The site on this Legionella phage envelope protein poses a problem of mixed chemistry. Its helices place acidic and basic side chains beside small alanines, and the surrounding loops combine amides and hydroxyls with a few hydrophobic groups. An antibody Fv must cover this surface without burying polar groups unpaired.

Target sequence: MKPSTEAIAFIKQSLDGCFNNTIIFPEHVKKLAEMGVIRYEVDLKANHIDYYFNDKTTHREEIALTQTAVNNNFDKESVQKTISAIQQQMIDYPTFLERIVAAGTQKYVVDIIAQQVIYQGMEEQLIEDFPKTEQKQSIPCE

Starting Fv: VH: QVQLQESGAEVMKPGASVKISCKATGYELDIPFLEWMKQRPGGGLEYIGEIFRRSGREYYNEKFKGKATFTADTSSNTAYMQLSSLTSEDSAVYYCARHHYKKQYWGQGTTLTVSS VL: DIELTQSPATLSVTPGDSVSLSCRASQSVGSFLHWYQQKSHEPPRLLIKYANFLMSGIPSRFSGSGSGTDFTLSINSVETEDFGMYFCGQADSLPRTFGGGTKLEIK

Computed backbone of the complex, before any changes:
């Protein structure tokens, strides 16, 4: 069973907006939730994103990274600094991906229901809550 | 495919101001973010600051606050850095640069000479 | 500001030698340390990003290692085109800062 063509088209458009800095994270997540997405997983070793829907269907998008996750040492502090940097609009989304890979992130999970992002290294992880609504709302998604 | 073209060399007197340009050319030219660096002869690089064009967010290294001012002309896809109250210590090569996820791009450098 | 100290200041070698250049940060920069090459009258060229990721088009004789405060750029079997200045730069904290450089020159 597959998600609707409308949902898939929206995901592709939204993902493109993330890479071009034309979409902000809260609006992206809100629209995904309205389309029935409950979480998505960004696999930095395999270079794809899996979207999970409330009806148990899934959809996969491929992403192009300049490097894959091969660092087994997870540096939580560097990941936290990278999250802060993108939230402050100091870096764009492709740079965000490169930095969390360099800091040892192998996958991250955006849990829309729990409103958390889980950054996973080989043996450790970092859990971050979604940005507060009062924060600047120009953060790229994905 | 993307190239950064800086304005030509400048010879200026102390106390004057100069405006260095950095024009992005090539493919679709929406450069979200641009950095400025200073390099004195035989020396290392100094980070002046950056601008994120979509939000207008600017960062200035404290050493350059009041010295450097960033502006941009989106219609010509050109960024500018103005240096004010020039002294001989401002004599340097100035670079603009931007980070593209596949590549880092640098302007060719603008040589500024400040002499009495 | 995070200070980056490069050593040695000058390294005189014969083509074919293997060398290591050191960069030490005044506080941890994690993996957010880049290496640049600069030849006379040219802008810097990024060789290695994030301590050990070799940029596309850079010869495999270049490699990087380290994390935190101590970083090394290695050149295995220096070629004549490798002579010039080498800088490290950190991207962990604003302002970004750069080392004073190591000049690699022919002996």
């Amino acid at each position: 069973m597959k998600p609707s063509t409308e949902a898939i088209a929206f995901i592709k458009q939204s993902l493109d907006g993330c890479f071009n800095n034309t979409i902000i994270f809260p609006e992206h997540v809100k629209k995904l939730a309205e389309m029935g997405v409950i979480r998505y997983e960004v696999d930095l070793k395999a270079n794809h994103i899996d979207y999970y829907f409330n009806d148990k269907t899934t959809h996969r998008e491929e992403i192009a990274l300049t490097q894959t996750a091969v660092n087994n040492n997870f540096d939580k502090e560097s990941v936290q600094k990278t999250i802060s940097a993108i939230q402050q609009q100091m870096i764009d989304y492709p740079t965000f991906l490169e930095r969390i890979v360099a800091a040892g992130t192998q996958k991250y999970v955006v849990d829309i229901i729990a409103q958390q992002v889980i950054y996973q290294g080989m043996e450790e992880q970092l859990i971050e809550d979604f940005p507060k609504t009062e924060q600047k709302q120009s953060i790229p998604c994905e | 495919q993307v190239q950064l073209q800086e304005s030509g060399a400048e010879v200026m007197k102390p106390g004057a101001s100069v405006k260095i340009s950095c024009k992005a050319t090539g493919y679709e030219l929406d450069i979200p973010f641009l950095e400025w660096m200073k390099q004195r002869p035989g020396g290392g690089l100094e980070y002046i600051g950056e601008i994120f064009r979509r939000s207008g967010r600017e960062y200035y290294n404290e050493k350059f606050k009041g010295k450097a001012t960033f502006t941009a002309d989106t219609s010509s896809n050109t960024a500018y850095m103005q240096l004010s109250s020039l002294t001989s210590e401002d004599s340097a090569v100035y670079y603009c640069a931007r980070h593209h996820y596949k590549k880092q791009y640098w302007g060719q450098g603008t040589t500024l000479t400040v002499s009495s | 500001d995070i200070e980056l100290t490069q050593s040695p200041a000058t390294l005189s070698v014969t083509p074919g030698d293997s060398v290591s250049l050191s960069c030490r940060a005044s506080q941890s920069v994690g993996s957010f340390l880049h290496w640049y090459q600069q030849k006379s009258h040219e802008p810097p060229r990024l060789l290695i990003k994030y301590a050990n990721f070799l940029m596309s088009g850079i010869p495999s004789r270049f490699s990087g290692s380290g994390s935190g405060t101590d970083f090394t750029l290695s050149i295995n079997s220096v070629e004549t085109e490798d002579f010039g200045m080498y800088f490290c730069g950190q991207a962990d904290s604003l302002p970004r800062t750069f080392g004073g450089g190591t000049k690699l020159e022919i002996k």

All structures and outcomes were computed, not measured, with each effect obtained by comparing predicted interfaces. Numbering runs sequentially along each chain. Antibody residues are marked VH or VL, and unmarked residues belong to the target. Each variant was built on, and compared with, the best design so far, called the baseline.

The first variant, VH F33W with VL F32N/F53H, ranked far worse than the starting design. VL F32 had rested against S78 and R99, VL F53 against Q67 and A102, and VH F33 had only grazed M90. No reliable pose emerged. Making two contacting rings more polar may have cost packing, but the three swaps could not be separated.

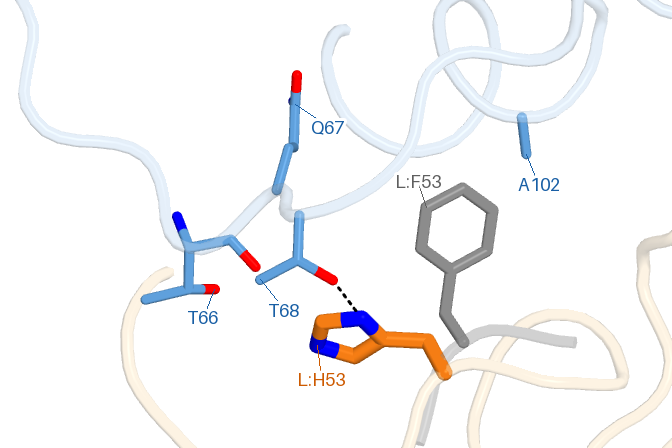
VL F53H near target T66, Q67, T68 and A102, with the old side chain gray, the new one orange and target residues blue. Here and below, any dashes link polar atoms that lie close in one sampled model; only those that persist from model to model count as bonds in the text.

With VH P32H/K102G, predicted binding was improved, and both swaps were carried forward. VH K102 in CDR-H3 had leaned on T66, whereas the glycine made a backbone hydrogen bond to E98. VH H32, like the proline, hardly reached N21. New hydrogen bonds also joined VL Y50 to E98 and VH R54 to the N21 backbone. Removing the long lysine may have let the loop settle closer.

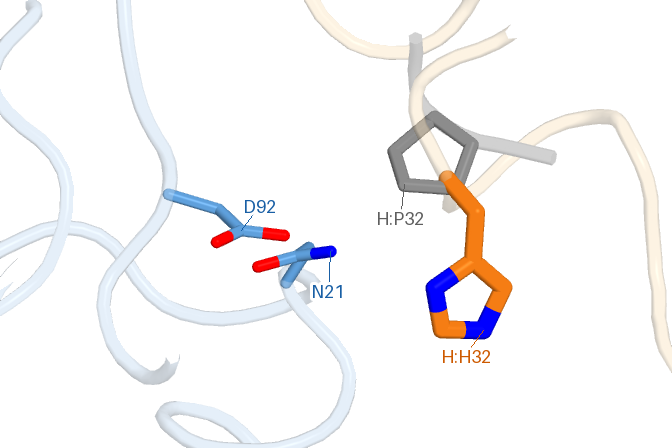
VH P32H beside target N21 and D92.

VH R54F/Y101N with VL F32V ranked far below this baseline. VH F54 exchanged the arginine's hydrogen bond for packing on N21, T22, I24 and P140. VH N101 retained little of the tyrosine's contact with F19, T66 and P94, and VL V32 lost S78 and scarcely reached R99. The added packing did not compensate, possibly because valine was too short to cover the helical surface.

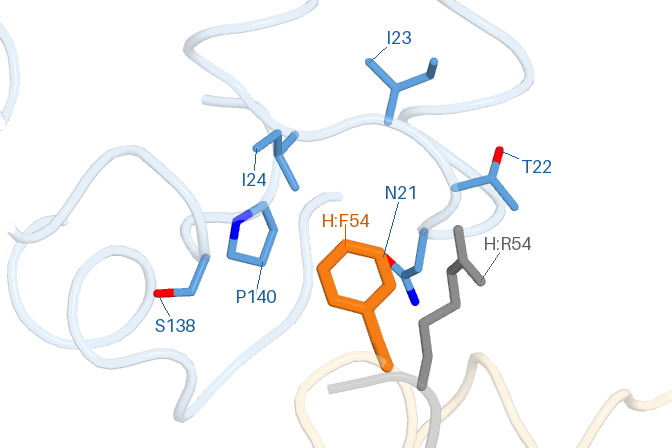
VH R54F with target N21, T22, I24 and P140.

VH R57V/Y101G/Q104Y was predicted to be helpful and became the baseline. VH V57 in CDR-H2 kept contact with Q89 but gave up M90. VH G101 only brushed T66, VH position 104 had no persistent contact before or after, and the bond from VH G102 to E98 disappeared. These contacts did not explain the gain, although they suggested that the ring at VH 101 was dispensable.

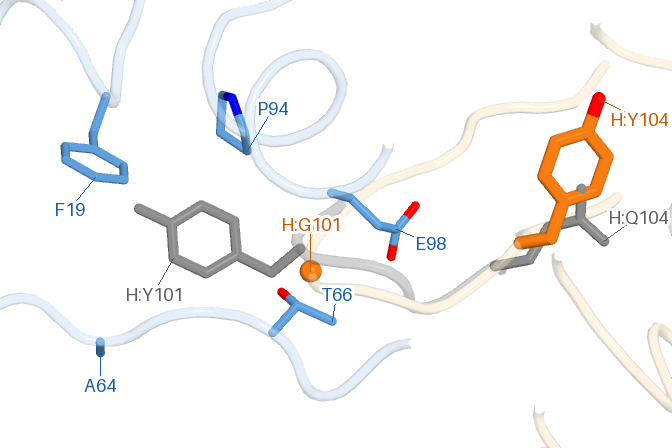
VH Y101G/Q104Y with target F19, T66, P94 and E98.

VH G102R with VL G30S sharply reduced predicted binding. Both glycines had been marginal contacts. VH R102 now packed on T66 and hydrogen-bonded to its backbone, while VL S30 bonded to S78. Despite these additions, the loops may have needed glycine's small size or flexibility, consistent with the earlier gain when VH K102 was removed.

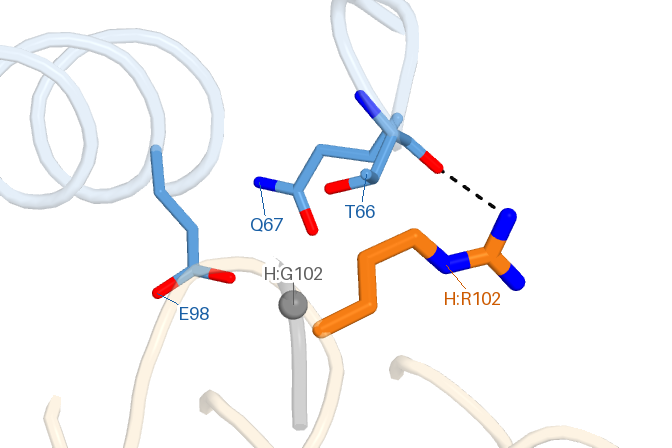
VH G102R near target T66, Q67 and E98.

VH R54G with VL D92N ranked worse. VH position 54 lost its packing on N21, although neighboring VH R53 picked up a hydrogen bond to that residue's backbone. In CDR-L3, VL D92 had formed a salt bridge with K81, which the neutral asparagine barely approached. Losing this charge pair was a plausible contributor.

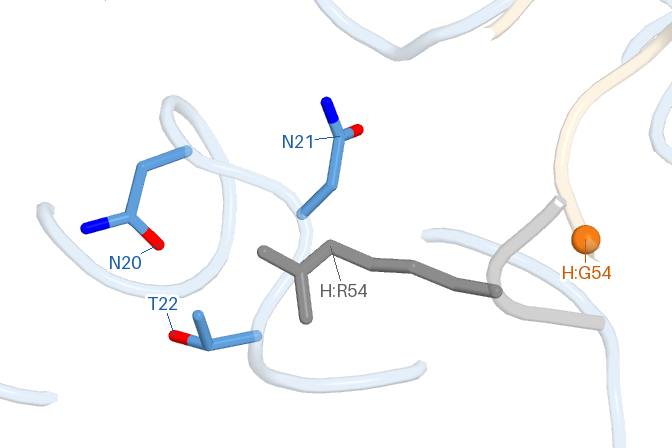
VH R54G beside target N20, N21 and T22.

VL S28L/Y50G was predicted to be very harmful. VL S28 had been peripheral, just reaching K81, but VL Y50 in CDR-L2 had covered E98, R99 and A102 and hydrogen-bonded to E98. The variant could not be placed with confidence. Removing a ring that spanned three helical residues seemed the likelier cause.

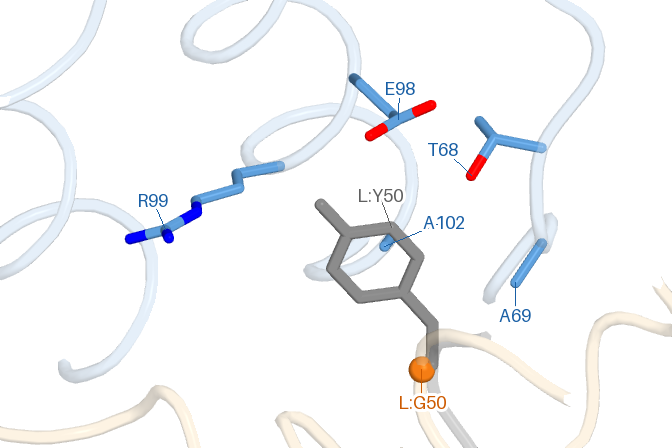
VL Y50G, overlaid on the earlier design's pose, with target E98, R99 and A102.

Predicted binding also fell steeply with VH R54S and VL S31D. VH R54 had lain against N21, and VL S31 in CDR-L1 had hydrogen-bonded to the A102 backbone. No dependable pose was available to show new contacts. Aspartate cannot normally donate a hydrogen bond and might be repelled by a backbone carbonyl, but the arginine's loss could also have mattered.

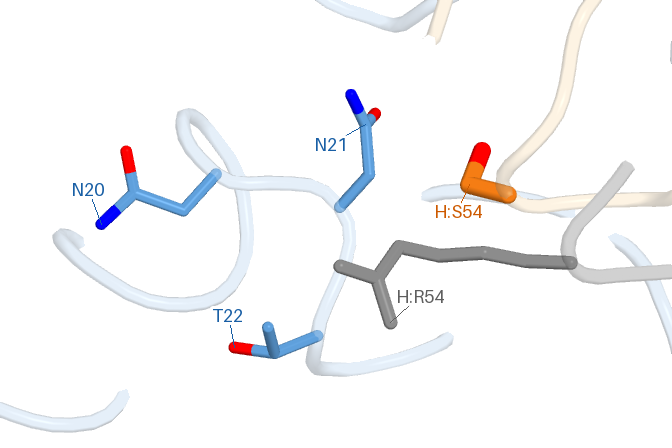
VH R54S near target N20, N21 and T22.

VH I31N/H99Y ranked better and was adopted as the baseline. VH I31 in CDR-H1 had made no consistent contact, whereas the asparagine bonded to N21 through its backbone. VH H99 had hydrogen-bonded to T95 and E98, and the tyrosine kept a bond to E98 while also packing against it. VH R54 gained contact with T22. The longer ring may have suited glutamate by meeting both its carboxylate and its carbon chain, although neither swap was tested alone.

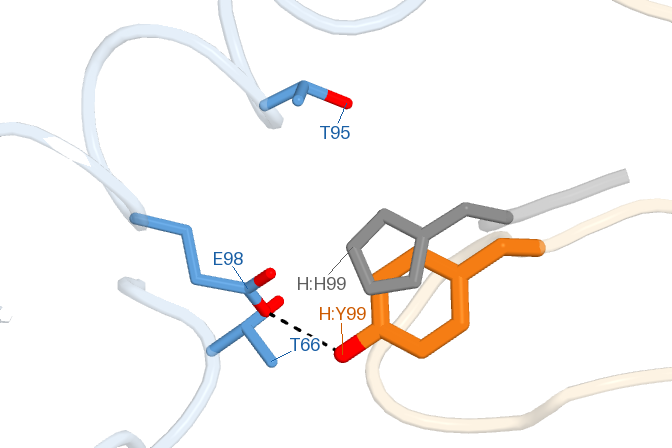
VH H99Y with target T66, T95 and E98.

For VL Y50D/A91M, predicted binding was greatly reduced. VL D50 lost E98 and R99 and only skimmed A102, while VL M91 preserved the alanine's backbone bond to R99. Hydrogen bonds from VL S31 to A102 and VL K49 to Q67 vanished, and new ones to K81 and M90 did not make up the difference. Replacing the ring with an acid near E98 probably combined lost packing with charge repulsion.

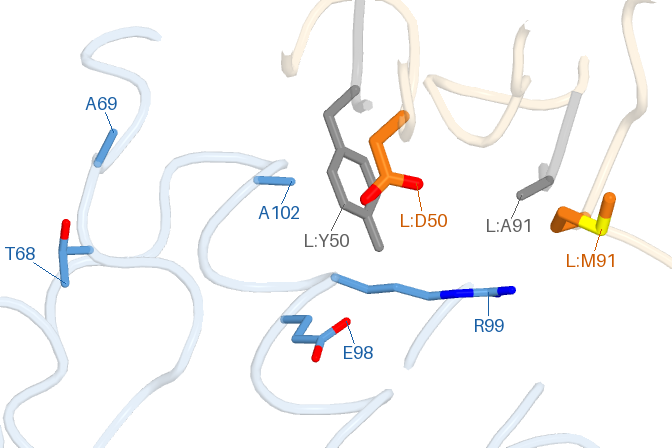
VL Y50D/A91M near target E98, R99 and A102.

VH N31L with VL Y50F left predicted binding essentially unchanged, and the baseline was kept. VH L31 retained the backbone bond to N21 and added packing on T22, whose backbone gained a bond from VH R54. VL F50 lost the hydrogen bond to E98 but still covered E98, R99 and A102. Set against the glycine and aspartate variants, this suggested that the ring mattered more than its hydroxyl, although gains in VH could have masked a cost.

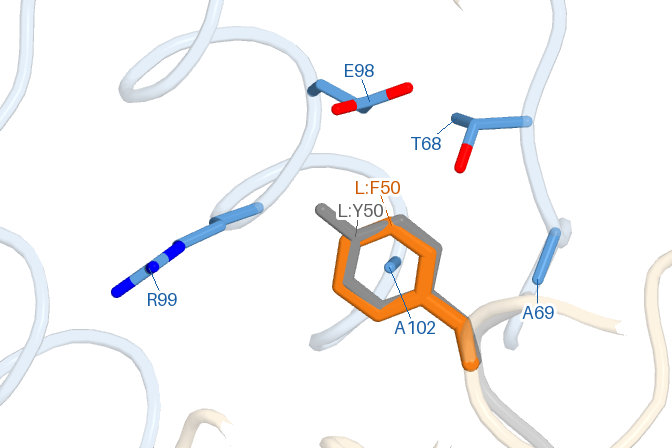
VL Y50F against target E98, R99 and A102.

VL F32L/A91L ranked below the baseline. VL F32 had spanned S78, R99 and A103, but the leucine packed only on R99. VL L91 lost the backbone bond to R99 and hardly touched it. Leucine probably offered too little flat surface at VL 32, and its branching may have disturbed the close approach at VL 91.

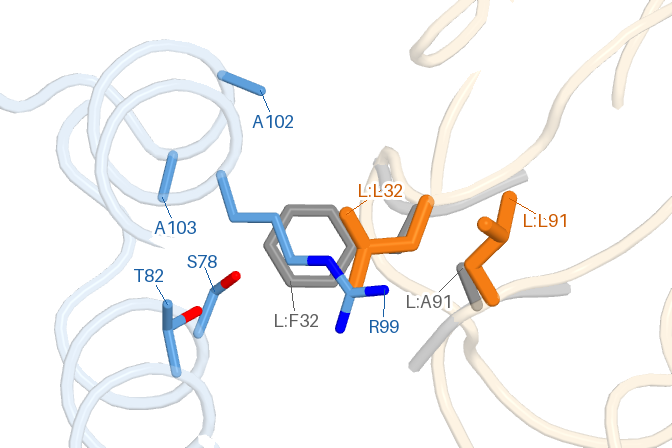
VL F32L/A91L with target S78, T82, R99, A102 and A103.

VL G30R/F32Y was predicted to be strongly harmful. VL R30 formed salt bridges with D75 and E77 and a hydrogen bond to S78, where glycine had made little contact. VL Y32 kept S78 and R99 and bonded to the R99 backbone, but lost A103. Packing of VL D92 on K81 and VL L94 on M90 also disappeared, as did the VL K49 bond to Q67. The new polar contacts may have shifted VL out of a better overall fit.

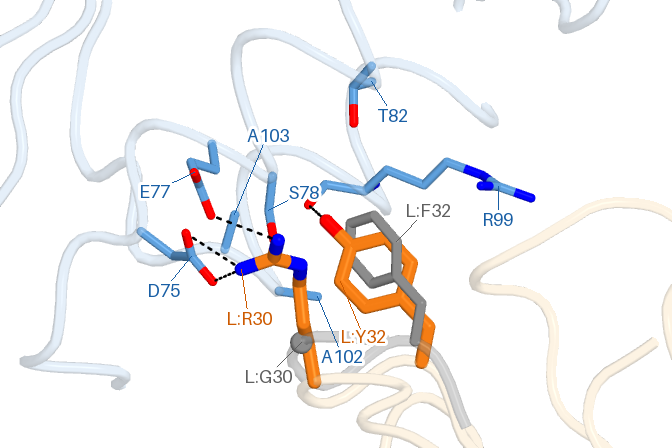
VL G30R/F32Y near target D75, E77, S78, R99 and A103.

VH F33V with VL G30Q reduced predicted binding. In the baseline VH F33 covered M90, I91 and D92, whereas valine reached only I91. VL Q30 merely grazed D75, E77 and S78. Some packing appeared on Q89 and A69, but VL S31 lost its A102 bond and VL F32 lost A103. Both reduced coverage of the target loop and displacement of CDR-L1 were plausible causes.

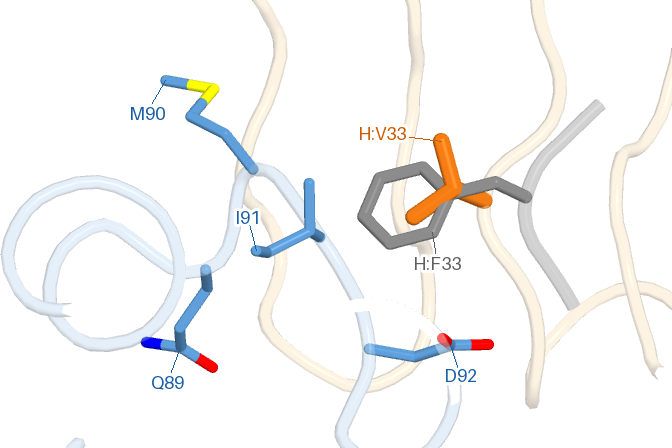
VH F33V beside target Q89, M90, I91 and D92.

The best design carried VH I31N/P32H/R57V/H99Y/Y101G/K102G/Q104Y, with VL unchanged. It ranked far above the start, and its interface was predicted with confidence.

Final Fv: VH: QVQLQESGAEVMKPGASVKISCKATGYELDNHFLEWMKQRPGGGLEYIGEIFRRSGVEYYNEKFKGKATFTADTSSNTAYMQLSSLTSEDSAVYYCARYHGGKYYWGQGTTLTVSS VL: DIELTQSPATLSVTPGDSVSLSCRASQSVGSFLHWYQQKSHEPPRLLIKYANFLMSGIPSRFSGSGSGTDFTLSINSVETEDFGMYFCGQADSLPRTFGGGTKLEIK

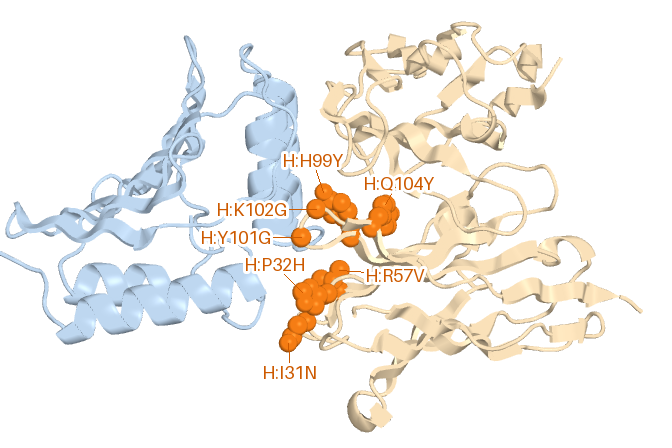
The final complex, with the target pale blue, the Fv pale orange and side chains that differ from the start as orange spheres.

With the caveat that swaps were always tested in groups, the predictions favored aromatic cover over the target's E98–A103 stretch: phenylalanine at VL 32, tyrosine or phenylalanine at VL 50, and tyrosine at VH 99. Around this core, the preferred design paired VL K49 with E98 and VL D92 with K81, while small VL S31 and VL A91 made hydrogen bonds to A102 and R99. On the target's loops, VL F53 covered Q67–A69, VH F33 and VL L94 met M90, and VH N31 and VH R54 engaged N21. Glycine was favored at VH 101, VH 102 and VL 30. The predictions argued against shrinking the contacting rings at VH 33, VL 32 and VL 50, placing acids at VL 31 or VL 50, replacing VH R54, and adding long side chains at VH 102 or VL 30 for extra polar contacts.